The target is zebrafish WD repeat domain-containing protein 83 (wdr83). Its site is a patch of loops and strands where hydrophobic side chains lie among charged ones.

Target sequence: MAFPQPRPQAPQLPQHLWRTVDCQQGAVRAVRFNADGNYLLTCGSDKSLKLWSVSRGTLLKTYSGHGYEVLDADGSYDNSQLCSCSSDKTVILWDVASGQVTRKLRGHAGKVNCVQFNEEATVMLSGSIDGTVRCWDTRSRRMEPIQILDESQDGISSLKVSEHELLTGSVDGRVRRYDLRMGQLQVDYIGSPITCVCFSRDGQCTLSSSLDSTVRLLDKSTGEMLGEYSGHVNKGYKLDCCLTDKDTHVLSCSEDGHVYYWDLVEGSLTLKLPVGKAVVQSLSFHPTEPRLLTSMEGRVQVWGAEPEDAAENES

Starting nanobody: QVQLVETGGGLVQPGGSLRLSCTASGFTFSTYWMNWVRQAPGKGLEWLSGISSGGSYTSYADSVKGRFTISRDNAKNTLYLQMNSLQPDDTAVYFCARSPEEWELPEGYFDYWGQGTQVTVSS

Predicted complex (target, then binder):
């Protein structure tokens, strides 16, 4: 009996709509997977933060306490805490199970655009239009930040934490990487307002999106530009970018209602995913699987690499 | 109580220069993107220029690029427009306008406006 030859497999890219979630939160400014990818967070212009089951598509809890739009959120590694930031100039630490506000942190002079826990969830980091990054101790009852980073000449749009490093993007056109243990700072000049930053999964590269409608991949250690990806529209919105779960493709939101996929190495457009007719404002890629979240106006969609009907029938 | 007050308009000869000022109060000026917009007699609103909250990013309409320069002084809560090489079709009321969101395109909605200052370019 002859073994059938394995068919060549196309890259596993999330391009099949699995689920649409009507969040009833007004515009959804950010959508985020939690650390294990089993839950998702939705940040509403209606001032609410919501937690959902990815697999069931069901609302688990609503977190109310911000005075204006929620702009970003993150979950702790152990799923016990959430953090969020808002146009109300605050950062909130939430207890997931009770829905209660643990801490409401003030100090930023303007909208807080981004927030993330460090890996151990001992610190929250927030970035604001006021040009500062603030570090908050999650375990202390102190209401003051433990550190303020004020090197930026304009607003902070995005930040990401990986191990002992903090990556920030600013309207001043610079991507900054802080070594939090050694106190060192490396600056890469892009030249156009940064809208989103992230690390590659292998930690060797940084990715940035900017208002010149260009996503750039840089070597982390040298600052050398390794890739440049364009064809999408990013002229006036804080749009997300990311890398796939295996660092094979670069993704970007776009003002034209699509998510763009480029081959990381070749730089060629692989897929132009039609999400809708409005600005695709936020995206999040699953930490380990080819699964994508998108937000467009008040609609959040979950995308998978295979049709959902096939996935449902497997159990 | 958000207030934006424009000054510096007036009559100028073709080829001349003016510097407009906009003094802001009632909000934290340094955390908002700001804009200049004009309206010529019998015409609609025309966005001219925008500037980021920290002043590091500026943008201009094609009609004024190279001739106008937007700037701000956050310590004085003041927005500026330096207008050079003025021509008769620059005659308009000039408005200072605040962006409601930091990432909005210039043709978008502005939530607070000044009363405007008249600029007249005539021989």
């Amino acid at each position: 009996m002859a073994f059938p030859q394995p068919r060549p497999q196309a890259p596993q890219l999330p391009q099949h709509l699995w689920r649409t979630v009507d969040c009833q939160q007004g515009a959804v400014r950010a959508v985020r997977f939690n650390a294990d990818g089993n839950y998702l967070l939705t940040c509403g212009s209606d001032k609410s933060l919501k937690l959902w089951s990815v697999s069931r598509g069901t609302l688990l809890k609503t977190y109310s306490g911000h005075g204006y739009e929620v702009l970003d959120a993150d979950g702790s590694y152990d799923n016990s805490q959430l953090c969020s930031c808002s146009s109300d100039k605050t950062v909130i630490l939430w207890d997931v199970a009770s829905g209660q506000v643990t801490r409401k942190l003030r100090g930023h002079a303007g909208k807080v655009n981004c927030v993330q826990f460090n890996e151990e969830a001992t610190v929250m980091l927030s970035g604001s239009i006021d040009g500062t990054v603030r570090c908050w101790d999650t375990r202390s009852r102190r209401m003051e930040p433990i550190q303020i980073l004020d090197e930026s000449q304009d607003g902070i749009s995005s930040l990401k934490v990986s191990e002992h490093e903090l990556l920030t993007g600013s309207v001043d056109g610079r991507v900054r990487r802080y070594d939090l243990r050694m106190g060192q700072l490396q600056v890469d000049y892009i030249g156009s307002p940064i809208t989103c930053v992230c690390f590659s999964r292998d930690g060797q590269c940084t990715l940035s999106s900017s208002l010149d409608s260009t996503v750039r991949l840089l070597d982390k250690s040298t600052g050398e530009m390794l890739g440049e990806y364009s064809g999408h529209v990013n002229k006036g919105y804080k749009l997300d970018c990311c890398l796939t779960d295996k660092d094979t493709h670069v993704l970007s939101c776009s003002e034209d209602g699509h998510v763009y996929y480029w081959d990381l190495v070749e730089g060629s457009l692989t897929l132009k995913l039609p999400v809708g007719k409005a600005v695709v404002q936020s995206l999040s890629f699953h930490p380990t699987e080819p699964r994508l979240l998108t937000s467009m106006e008040g609609r959040v969609q979950v995308w998978g690499a295979e049709p959902e009907d096939a996935a449902e029938n497997e159990s | 109580q958000v207030q934006l007050v424009e000054t510096g308009g007036g009559l100028v000869q073709p080829g001349g220069s003016l510097r407009l000022s906009c003094t802001a109060s009632g909000f934290t000026f340094s955390t908002y993107w700001m804009n200049w917009v004009r309206q010529a007699p019998g015409k609609g609103l025309e966005w001219l220029s925008g500037i980021s909250s920290g002043g590091s990013y500026t943008s201009y309409a094609d009609s004024v690029k190279g001739r106008f320069t937007i700037s701000r002084d956050n310590a004085k809560n003041t927005l500026y427009l330096q207008m050079n090489s003025l021509q008769p079709d620059d005659t308009a009321v000039y408005f200072c306008a605040r962006s409601p969101e930091e990432w909005e395109l210039p043709e978008g909605y502005f939530d607070y406006w000044g009363q405007g200052t008249q600029v007249t370019v005539s021989s």

Structures and outcomes are computed rather than measured, so each verdict on binding is a prediction. Numbering runs sequentially along each chain. Changes are always in the nanobody, and the template is the best design so far.

At the start, CDR1 rests against the target around A109, CDR2 hydrogen-bonds to target D154, and CDR3 reaches toward target R29 and Y237.

Problem: What does E101D+E104Y+Y112S, all in CDR3, do to the starting design?

Solution: It is predicted to be neutral, so the template stays. D101 forms a salt bridge with target K111 in place of R29. Y104 keeps the backbone hydrogen bond to target G236, which needs no particular side chain, and position 112 makes no lasting contact either way.

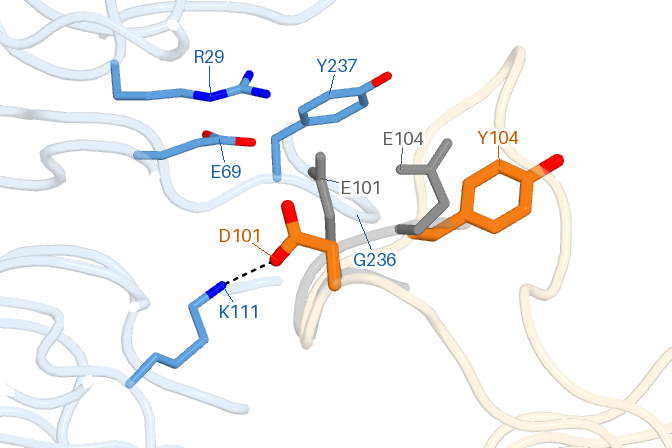
E104Y and E101D with target R29, E69, K111, G236 and Y237, showing old side chains in gray, new ones in orange and the target's in blue. In every panel, a dashed line is a polar contact in that particular model; the text counts only contacts that most of the models share.

Problem: How does E101D fare alone?

Solution: The modelled interface improves slightly, and this mutant becomes the template. E101 pairs with target R29 but lies near the target's negative E69. The shorter aspartate pairs with target K111 instead, probably easing that repulsion.

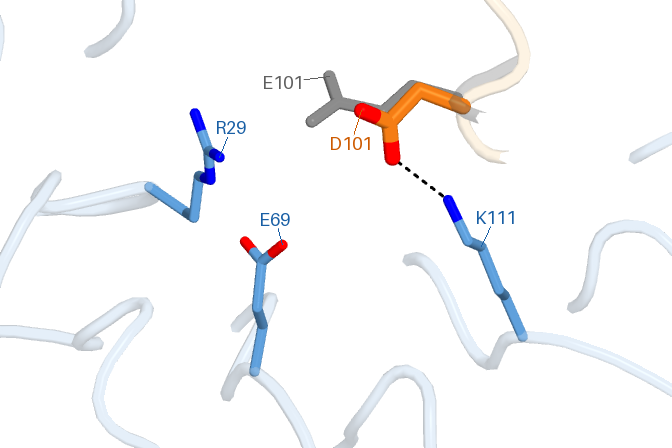
E101D with target R29, E69 and K111.

Problem: What follows from S53Y+Y57I+D101Q+W103M+E104H, across CDR2 and CDR3?

Solution: The modelled interface deteriorates sharply, and the mutant cannot be placed reliably. In the template, which stays, S53 hydrogen-bonds to target D154, Y57 lies against target P193 and L211, and W103 nestles among target residues including V171, Y237 and K238. Glutamine also removes the charge at 101, but no single change can be blamed.

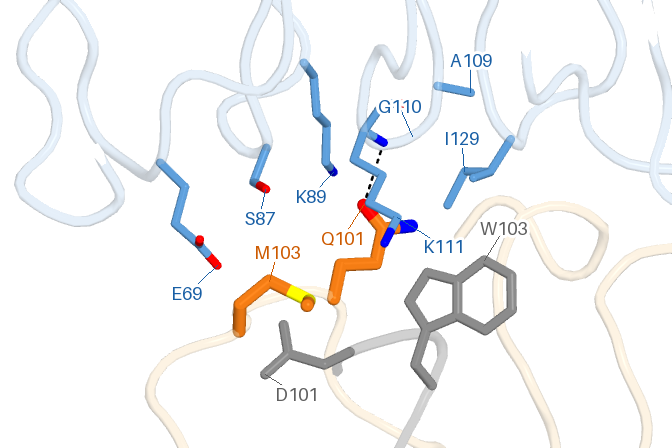
W103M and D101Q near target K89, K111 and I129, with the old binder laid onto the new pose.

Problem: What about T28D+E107Y+Y109S, in CDR1 and CDR3?

Solution: The prediction is neutral, and the template stands. Position 28 still only grazes target A109, Y107 brushes target Y237 and E255, and position 109 stays out of contact. E104 gains a salt bridge to target R29 as D101 loses its own, perhaps an even trade.

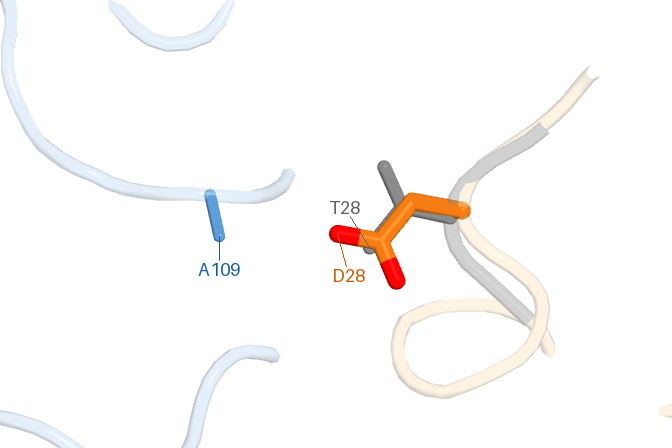
T28D beside target A109.

Problem: How does T28I+W33K+G54N+W103T, spanning all three CDRs, compare?

Solution: It is predicted to be strongly deleterious and is dropped. Both replaced tryptophans lie against target V171 in the template, and the G54 backbone bonds to target D154. Losing aromatic surface is a plausible cause, but the mutant's placement is too uncertain to tell.

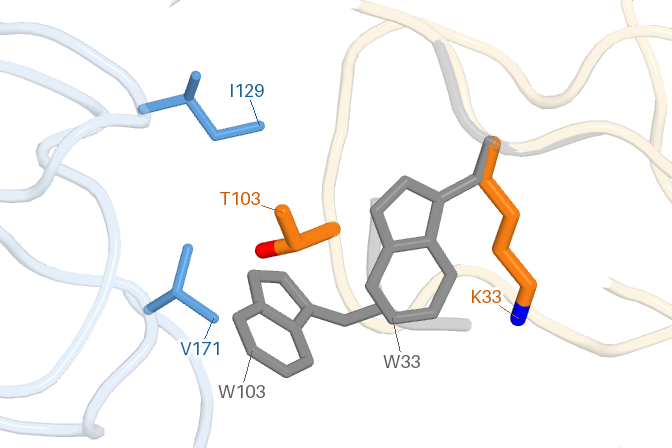
W103T and W33K near target I129 and V171, with the old binder laid onto the new pose.

Problem: What happens with S59Y+S99L+P106A+E107Y+Y109S, in CDR2 and CDR3?

Solution: The set is predicted to be beneficial, and all five changes are carried forward. None of these positions touches the target consistently before or after, although the unchanged L105 now settles against target G236. An indirect effect on loop shape is possible, but the contacts do not identify its source.

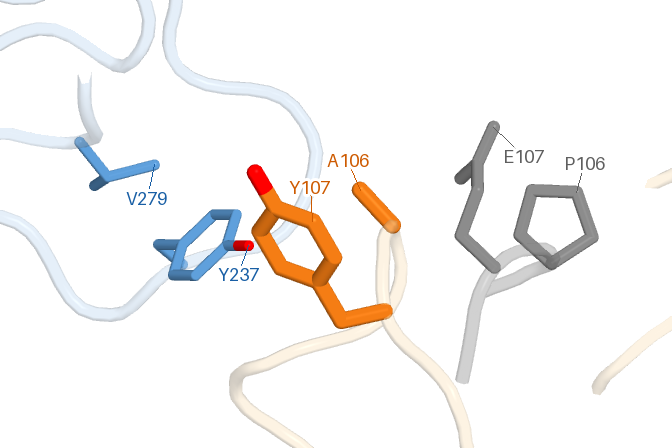
E107Y and P106A with target Y237 and V279.

Problem: What is the effect of S30R+Y107F, in CDR1 and CDR3?

Solution: The modelled interface holds about level, so neither change is kept. R30 just reaches target A109 and D130, forming no salt bridge, and neither ring at 107 has a lasting partner.

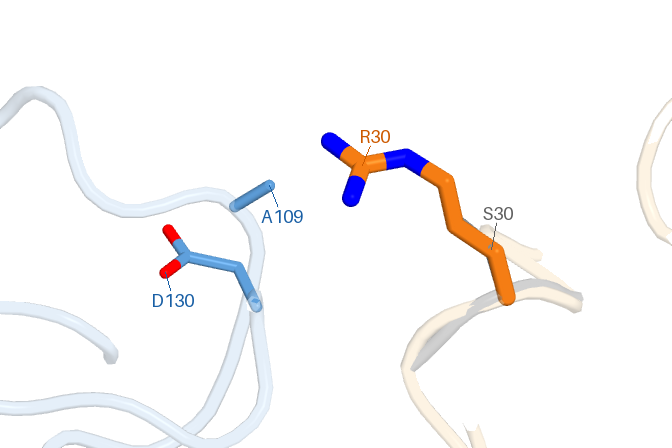
S30R with target A109 and D130.

Problem: Where does L99F+A106P, within CDR3, lead?

Solution: The modelled interface deteriorates, and the template stays. Neither position holds the target before or after, but L105 loses its packing against target G236. The bulkier phenylalanine or the more rigid proline may reshape the loop.

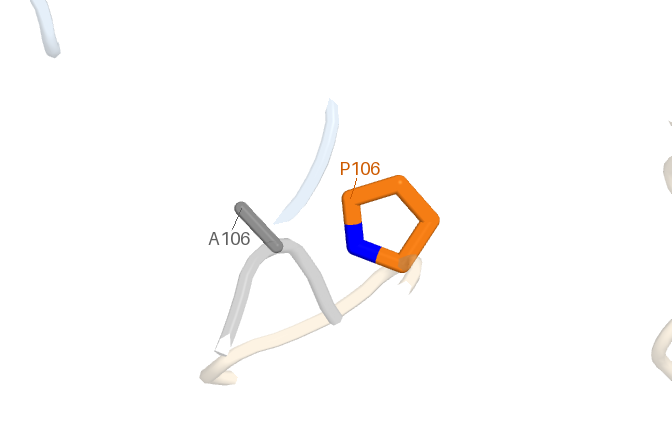
A106P, with the old binder laid onto the new pose and no target residue close enough to draw.

Problem: What if the same CDR3 change joins two in CDR2, as S52T+S56T+A106P?

Solution: This mutant is predicted to be deleterious and is set aside. Both threonines keep the serines' hydrogen bonds to target D154, while T52 adds contact with target V171 and T56 with target Q153. W103 gains a backbone bond to target Y237. However, Y57 loses its packing against target L211, as does L105 against target G236, which may outweigh the gains.

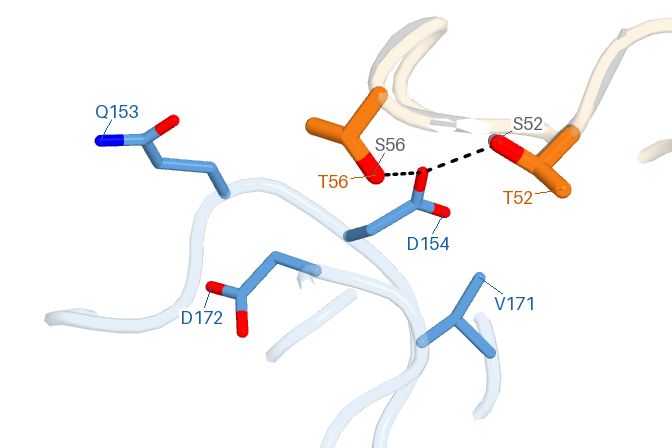
S56T and S52T with target Q153, D154, V171 and D172.

Problem: How does W33V+S53M+W103L, one change per CDR, perform?

Solution: The modelled interface deteriorates greatly, leaving the template in place. V33 loses target V171, M53 lacks the serine's bond to target D154, and L103 only skims target K111. The nanobody shifts, and T31 loses packing too. Hydrophobic character alone seems insufficient at these positions.

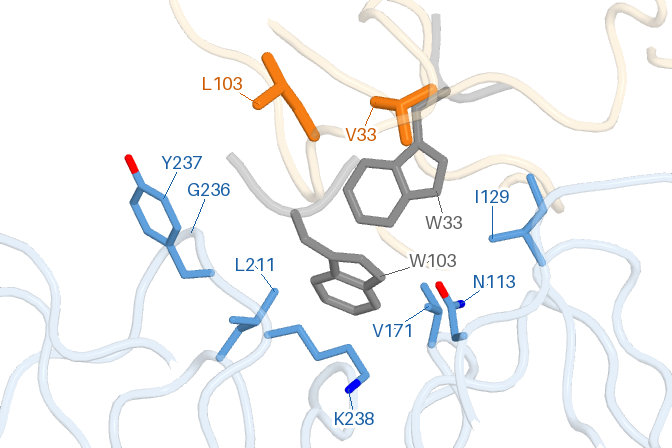
W103L and W33V with target I129, V171, L211, Y237 and K238.

Problem: And W33L+G55K+D101Y+W103S, again across the CDRs?

Solution: It is predicted to be highly deleterious and is discarded. In a shifted pose, K55 retains the backbone bond to target D154. Y101 meets target S87 and K111, replacing an aspartate that in this template sits near target E69. L33 loses target V171, and S103 trades broad packing for a hydrogen bond to the backbone of target G236, probably a poor exchange.

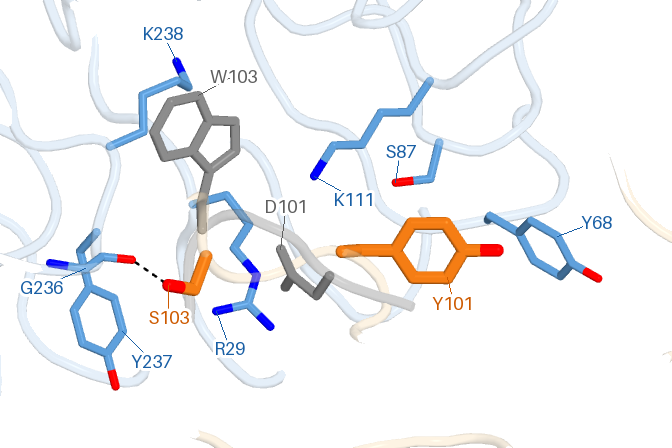
W103S and D101Y with target S87, K111, G236, Y237 and K238.

Problem: What comes of T28I+S30R+S56T+A106P, which touches each CDR?

Solution: A slight benefit is predicted, making this the template. I28 packs against target A109, which threonine only grazes, and R30 lightly touches target A109 and D130. T56 adds target Q153 while keeping its bonds to D154, and P106 has no lasting contact. The added packing may help, but no change is isolated, and S56T and A106P also occur in a mutant predicted to be deleterious.

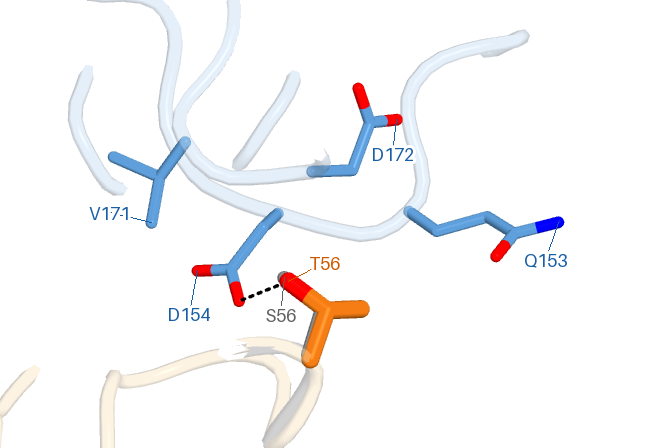
S56T with target Q153, D154, V171 and D172.

Problem: What does I28R do in CDR1?

Solution: It is predicted to be neutral, so I28 stays. Arginine also rests against target A109, plausibly through its hydrocarbon stem. W103 loses contact with target Y237 without an evident net cost.

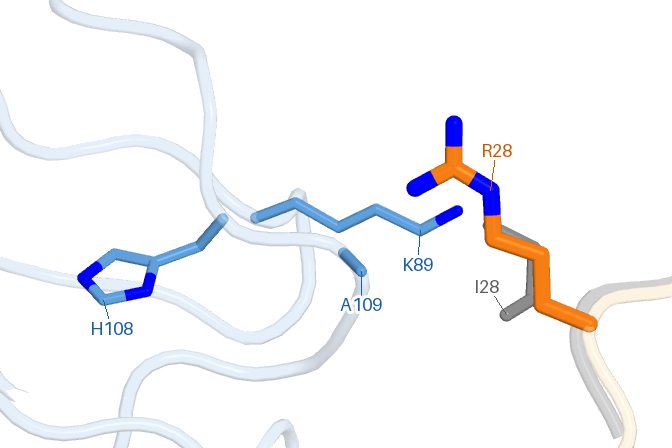
I28R with target K89, H108 and A109.

Problem: How does T56K+W103Y, in CDR2 and CDR3, turn out?

Solution: The modelled interface deteriorates severely, and the template is retained. K56 gains a hydrogen bond to target Q153 but loses the side-chain bond to D154. Y103 keeps target Y237 and K238 but misses S157, V171 and L211, while the nanobody's E104 and L105 lose their backbone bonds to target G236. The smaller ring may anchor CDR3 poorly, though T56K could share the blame.

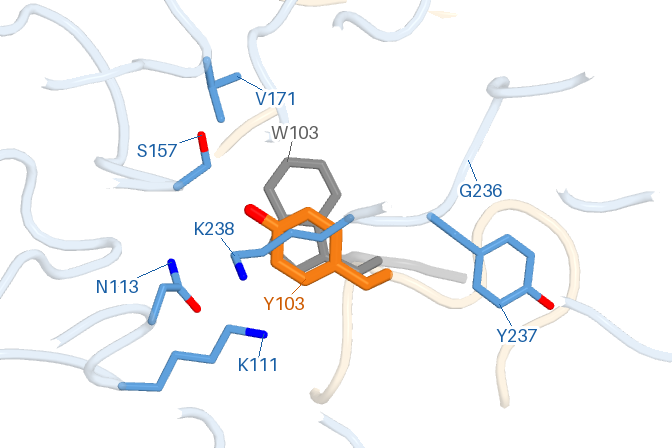
W103Y with target S157, V171, G236, Y237 and K238.

The best design overall carries T28I+S30R+S56T+S59Y+S99L+E101D+E107Y+Y109S, with proline restored at 106. Its interface is confidently modelled and predicted to be far better than the starting one.

Final sequence: QVQLVETGGGLVQPGGSLRLSCTASGFIFRTYWMNWVRQAPGKGLEWLSGISSGGTYTYYADSVKGRFTISRDNAKNTLYLQMNSLQPDDTAVYFCARLPDEWELPYGSFDYWGQGTQVTVSS

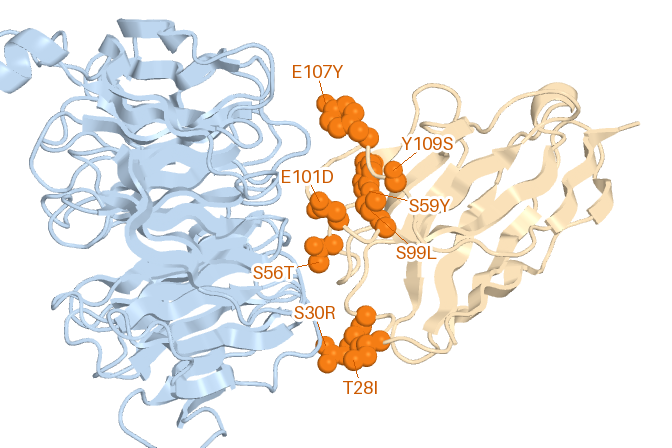
The whole final complex, with the target pale blue, the binder pale orange and side chains that differ from the start as orange spheres.

Against this target, the predictions favor a tryptophan at binder position 103, spanning target S157, V171, L211, Y237 and K238, with W33 also against target V171. They favor small hydroxyl-bearing residues and glycines at binder positions 52 to 56, hydrogen-bonding to target D154, and the aromatic Y57 against target P193 and L211. In the final model, the acidic D101 and E102 pair with target K111, the backbone at 104 and 105 bonds to target G236, and T31 and the more tolerant position 28 cover target A109.

Above all, the predictions argue against replacing W103. Every mutant lacking it fares far worse, although each carries other changes too. Combinations that remove W33 or pull CDR3 away from target G236 are also best avoided.